# Designing a minibinder against DMP19

The target is the DNA mimic protein DMP19 C-terminal domain-containing protein.

Target sequence: MNKLQEELQQLLPLDQFDSMSGEEVVGSVAMDLYRAEFATIRECGPELPQVLRDTILIIDLDTELSMSGITGFLENLSGRFLGETTEAMQRIGNDADAEILKNIQHMLSESGVTPEQLRENVNALSEQDVTTTLNTHGQQIHEVLQRVELEAGNLSMQSDNEEVFELLYQYVDTNKDRLKQELEHLLSNSI

Starting binder: MIEQRVERFVRKEPPPAFYFVVRILFGSDGSISNRDIWRKYREFRKNHNIREVAKPVLLEIFKSL

All structures and binding outcomes here are computed predictions, not measurements.

## Design 1

Problem: Binder Ile37 touches target Met31, while Arg45 salt-bridges target Asp62 and hydrogen-bonds to Ser66. On a budget reserved for improvements, does I37H with R45Y qualify?

Solution: It doesn't; predicted binding falls far below the baseline, our starting binder. No reliable binding arrangement emerges. Losing the salt bridge or putting a polar ring against methionine could be responsible.

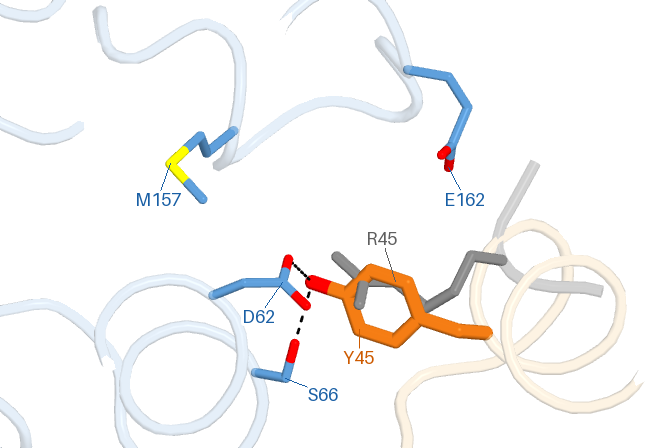
R45Y near target Asp62 and Ser66, with the old side chain gray, the new orange and target residues blue. Only one of the repeated predictions is pictured each time, with dashes for its possible hydrogen bonds; the description keeps to bonds found in a majority of the models.

## Design 2

Problem: Binder Pro16 rests against target Tyr34, and Lys46 against target Glu162. Is the binder improved by P16F with K46Y?

Solution: It appears not; predicted binding worsens sharply. The binder's placement is uncertain, so contacts cannot explain why.

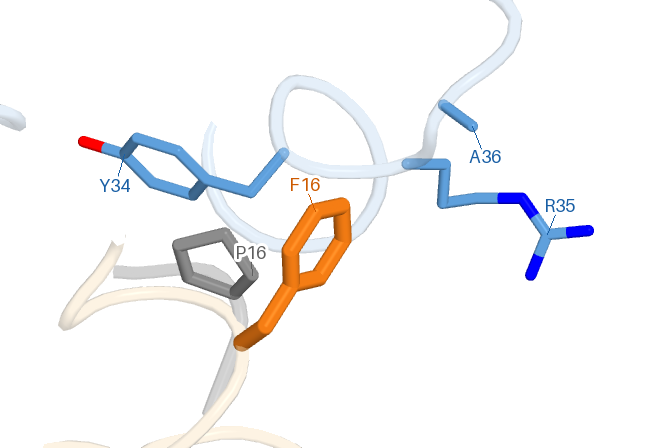
P16F near target Tyr34 and Arg35.

## Design 3

Problem: Binder Arg23 hydrogen-bonds to target Met31's backbone near the like-charged target Arg35, while binder Arg39 salt-bridges target Glu23. What do you predict for complex formation with R23K and R39F?

Solution: It is predicted to be disfavored, with no dependable structure. Perhaps lysine's shorter reach or phenylalanine's lack of charge matters.

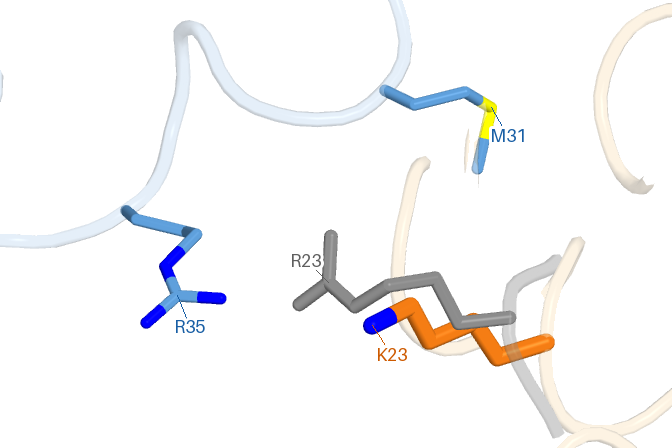
R23K near target Met31 and Arg35.

## Design 4

Problem: Binder Tyr19 touches target Ala30, Met31 and Tyr34 and hydrogen-bonds to Thr63; binder Arg23 meets target Met31 and Arg35. Following Y19F and R23E, how does binding compare with the baseline?

Solution: Predicted binding is worse, and its geometry unresolved. Removing a hydroxyl and reversing a charge together leaves the cause open.

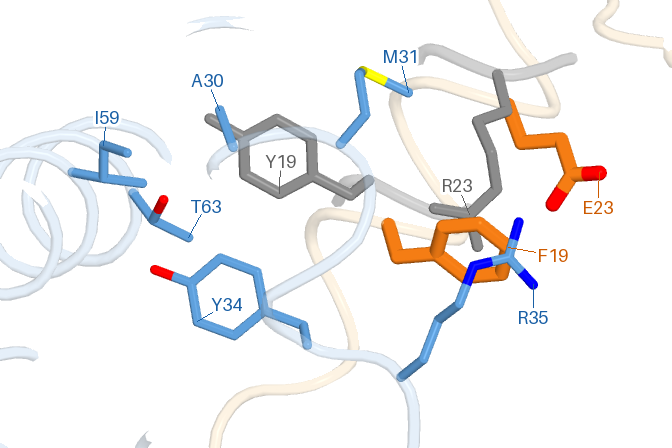
Y19F and R23E near target Met31, Arg35 and Thr63.

## Design 5

Problem: Binder Trp38 nestles among target Val26, Gly27, Ala30, Met31 and Phe165 and hydrogen-bonds to Tyr169; binder Arg45 engages target Asp62 and Ser66. Were the binder to carry W38G and R45H, how would it fare?

Solution: Far worse than the baseline, according to the prediction, which finds no convincing fit. Glycine probably empties a hydrophobic patch, though losing arginine may also hurt.

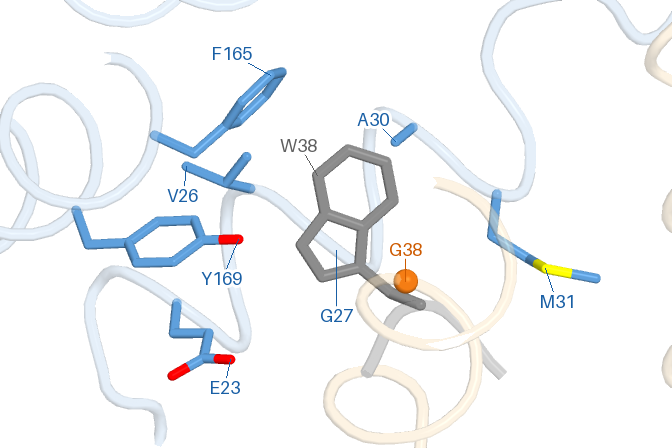
W38G near target Met31, Phe165 and Tyr169.

## Design 6

Problem: Binder Glu7 touches target Val130, and Arg23 bonds to target Met31's backbone. Could you check whether E7L with R23I gives the target a stronger partner?

Solution: No, a weaker one is predicted. Neither new residue keeps a steady contact, and binder Tyr19 loses its hydrogen bond to target Thr63. These hydrophobic side chains apparently find nothing to grip.

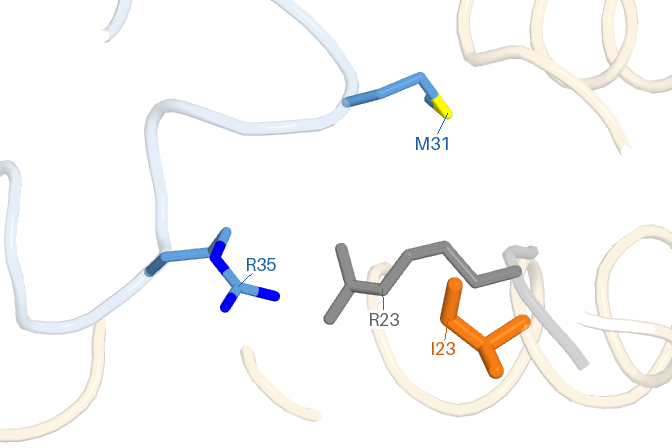
R23I near target Met31 and Arg35.

## Design 7

Problem: Binder Arg35 salt-bridges target Glu24, and Lys46 touches target Glu162. If only improvements are affordable, does R35K with K46H qualify?

Solution: It doesn't; modelled binding goes down. Lys35 keeps the bridge and His46 adds a hydrogen bond to target Asp160's backbone. However, binder Arg11 loses hydrogen bonds to target Thr131 and Thr136, which may outweigh that gain.

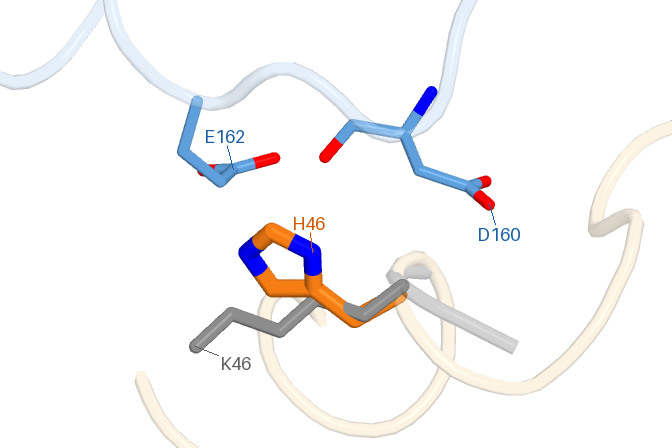
K46H near target Asp160 and Glu162.

## Design 8

Problem: Binder Arg39 pairs with target Glu23, and Lys46 lies against target Glu162. Do R39E and K46Q improve the binder?

Solution: It appears not; predicted binding is far worse, with no trustworthy placement. Removing both positive charges beside an acidic surface may be costly, but neither replacement can be blamed alone.

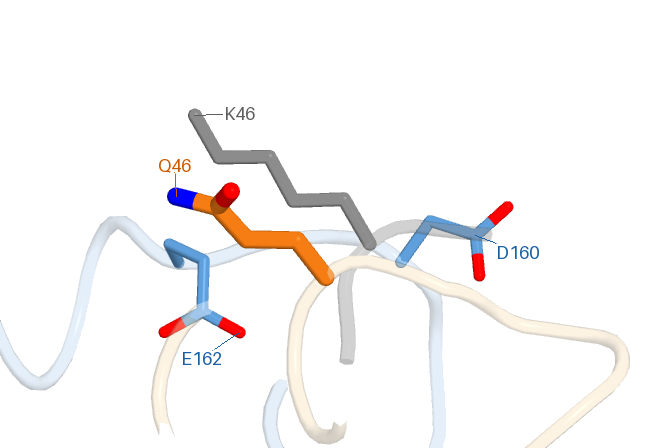
K46Q near target Asp160 and Glu162.

## Design 9

Problem: Binder Pro15, in helix 2, touches target Tyr34, Thr63 and Glu64; binder Arg35, in helix 3, salt-bridges target Glu24. How should P15G with R35L affect complex formation?

Solution: It is predicted to be strongly favored, and both replacements enter the baseline. Gly15 only grazes proline's former partners, while Leu35 lies against target Glu23 and Glu24. Binder Phe18 gains target Met31 and Tyr34, although Tyr19 leaves target Thr63. Glycine may let helix 2 settle differently, and leucine may suit the glutamates' nonpolar stems; their contributions cannot be separated.

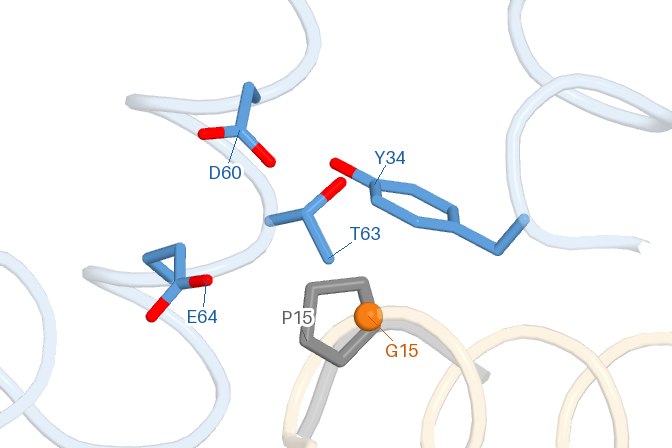
P15G near target Tyr34, Thr63 and Glu64.

## Design 10

Problem: Binder Gln4 touches target Val130, and Arg39 salt-bridges target Glu23. Following Q4M and R39E, how does binding compare with the baseline?

Solution: Predicted binding is comparable, so the baseline stays. Met4 adds contact with target Gln128, while Glu39 faces Glu23's like charge. Either the effects cancel or this salt bridge matters little.

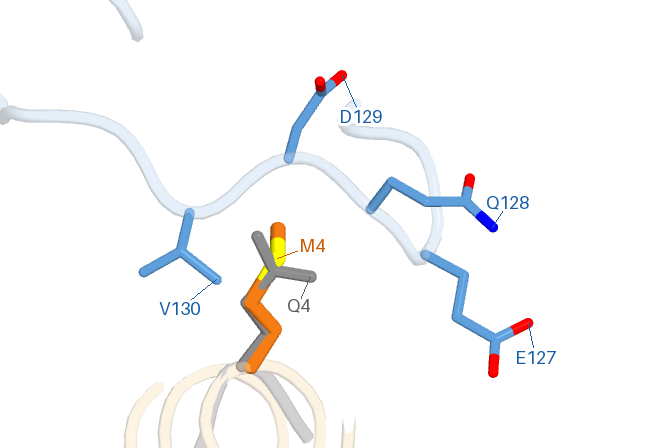
Q4M near target Gln128 and Val130.

## Design 11

Problem: Binder Arg11 salt-bridges target Glu75 and hydrogen-bonds to Asn76, Thr131 and Thr136; binder Ala54 touches target Met67. How would a binder carrying R11M and A54L fare?

Solution: It is expected to fare worse than the baseline. The binder shifts, and Leu54 finds no lasting contact. Met11 reaches target Met67 but, of its polar links, keeps only the backbone bond to Asn76. Losing that network plausibly contributes.

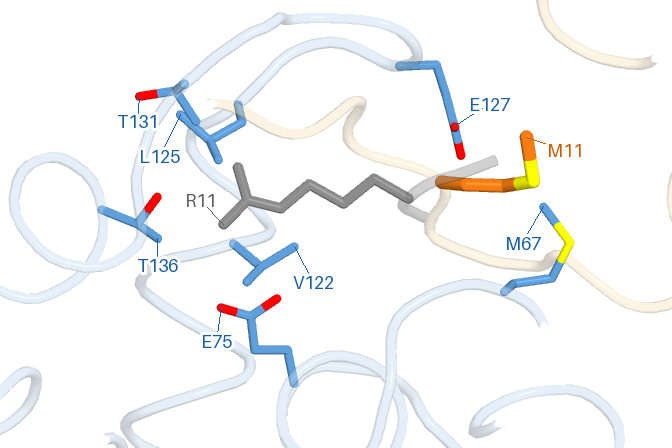
R11M near target Met67, Glu75 and Thr131.

## Design 12

Problem: Binder Trp38 covers the patch around target Phe165 and bonds to Tyr169; binder Arg39 pairs with target Glu23. Could you check whether W38Y with R39N makes a stronger partner?

Solution: No, the prediction is a weaker one. Tyr38 loses target Val26 and the Tyr169 bond, Asn39 scarcely reaches the target, and binder Arg42 loses its bridge to target Asp62. Tryptophan's larger ring probably fits better.

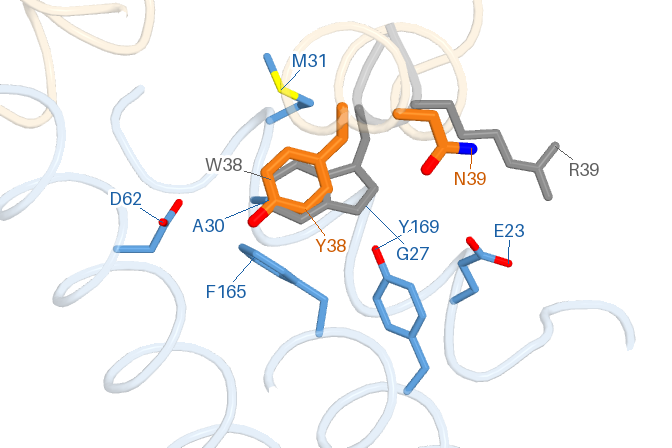
W38Y and R39N near target Glu23, Phe165 and Tyr169.

## Design 13

Problem: Binder Tyr41 brushes target Asp62 and Ser66, while Arg51 hydrogen-bonds to the backbone of target Leu65 and Met67. With funds only for improvements, does Y41L with R51F qualify?

Solution: It doesn't; computed binding drops steeply. Leu41 makes no stable contact, and Phe51 touches Met67 without the hydrogen bonds. Binder Phe18 also loses target Met31 and Tyr34, so several losses may add up.

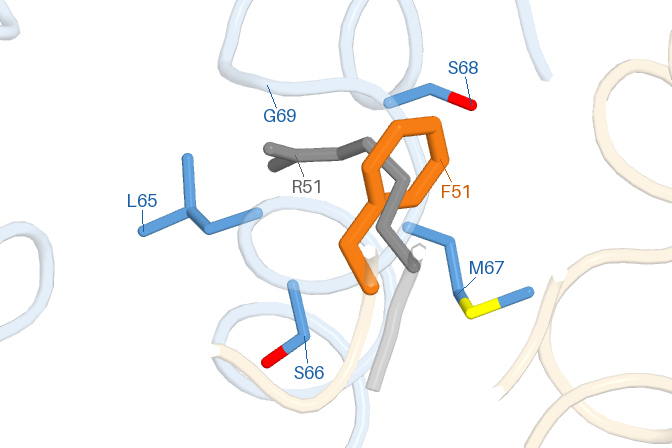
R51F near target Leu65 and Met67.

## Design 14

Problem: Binder Leu35 touches target Glu23 and Glu24, and Arg51 bonds to the target backbone at Leu65 and Met67. Is the binder improved by L35Y with R51Y?

Solution: It appears not; predicted binding worsens. Tyr35 gains a hydrogen bond to Glu23, but Tyr51 merely leans on Met67. Again, an aromatic ring may be a poor substitute for Arg51.

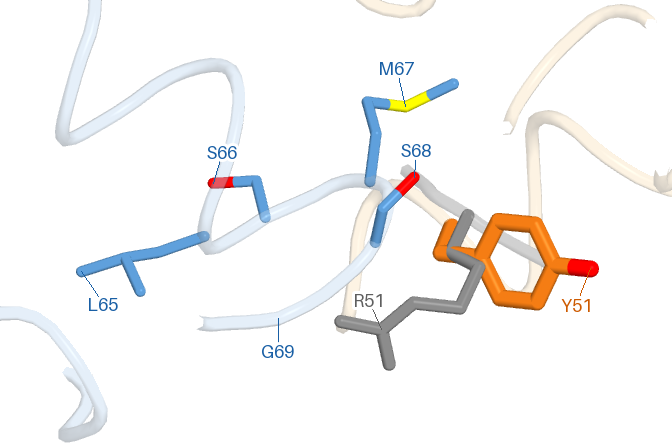
R51Y near target Leu65 and Met67.

## Design 15

Problem: Binder Lys12 touches target Val122, and Phe18 touches target Met31, Tyr34, Thr63 and Met67. What do you predict for complex formation with K12R and F18L?

Solution: It is predicted to be favored, and both replacements join the baseline. Arg12 keeps Val122 and adds a salt bridge to target Glu75 and a hydrogen bond to Asn76. Leu18 retains only Thr63 and Met67. Arginine's longer, forked side chain may explain the gain, though neither replacement is tested alone.

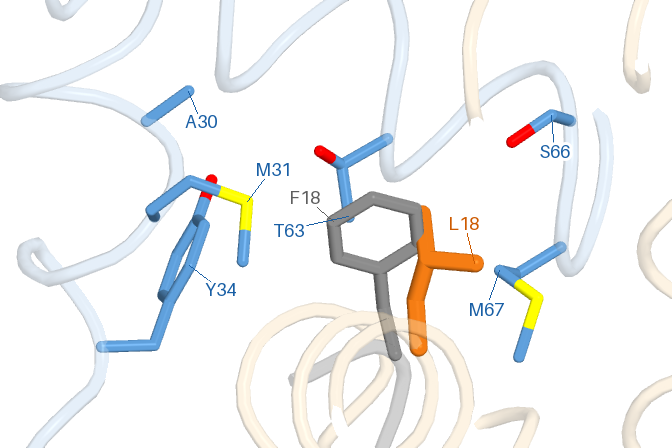
F18L near target Met31, Tyr34, Thr63 and Met67.

## Design 16

Problem: Binder Arg11 engages target Glu75, Asn76, Val130 and Thr131, while Arg51 now simply touches target Met67. Following R11F and R51A, how does binding compare with the baseline?

Solution: Predicted binding is worse. Both new residues touch Met67, but binder positions 11 and 12 lose their bridges to Glu75. Binder Arg8 picks up that glutamate, apparently without compensating fully.

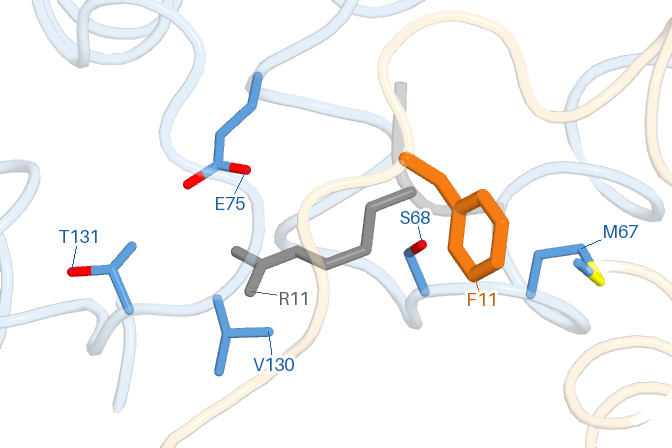
R11F near target Met67, Glu75 and Thr131.

## What the target wants

The best binder is design 15, which carries K12R, P15G, F18L and R35L and is predicted to bind far better than the start.

Final sequence: MIEQRVERFVRREPGPALYFVVRILFGSDGSISNLDIWRKYREFRKNHNIREVAKPVLLEIFKSL

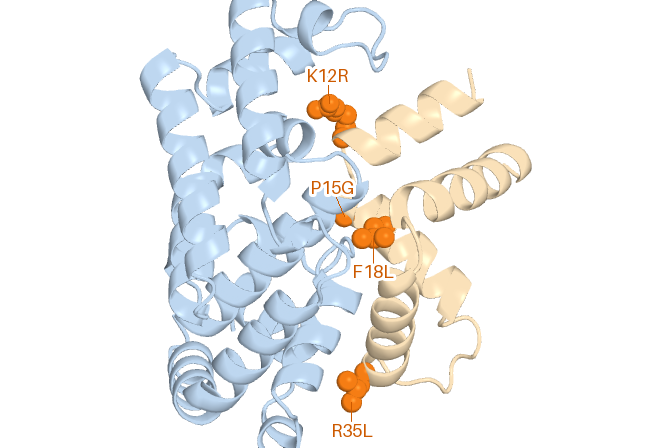
The final complex, with the target pale blue, the binder pale orange and the changed side chains as orange spheres.

Because replacements come in pairs, lessons about single positions are inferences. The predictions favor a hydrophobic center: binder Trp38 against target Gly27, Ala30 and Phe165; binder Tyr19, Val22 and Ile37 around target Met31; and binder Val10, Pro14 and Leu18 around target Met67.

Around that center they favor arginines: binder positions 11 and 12 for target Glu75, 23 for target Met31's backbone and Asp32, and 42 and 45 for target Asp62. Binder Lys46 is worth keeping beside target Glu162, whereas charge at binder position 39 seems negotiable. Glycine at binder position 15 together with leucine at 35 gives the largest predicted gain.

The predictions disfavor designs that shrink binder Trp38, replace Arg23, or trade Arg11, Arg45 or Arg51 for nonpolar or aromatic side chains.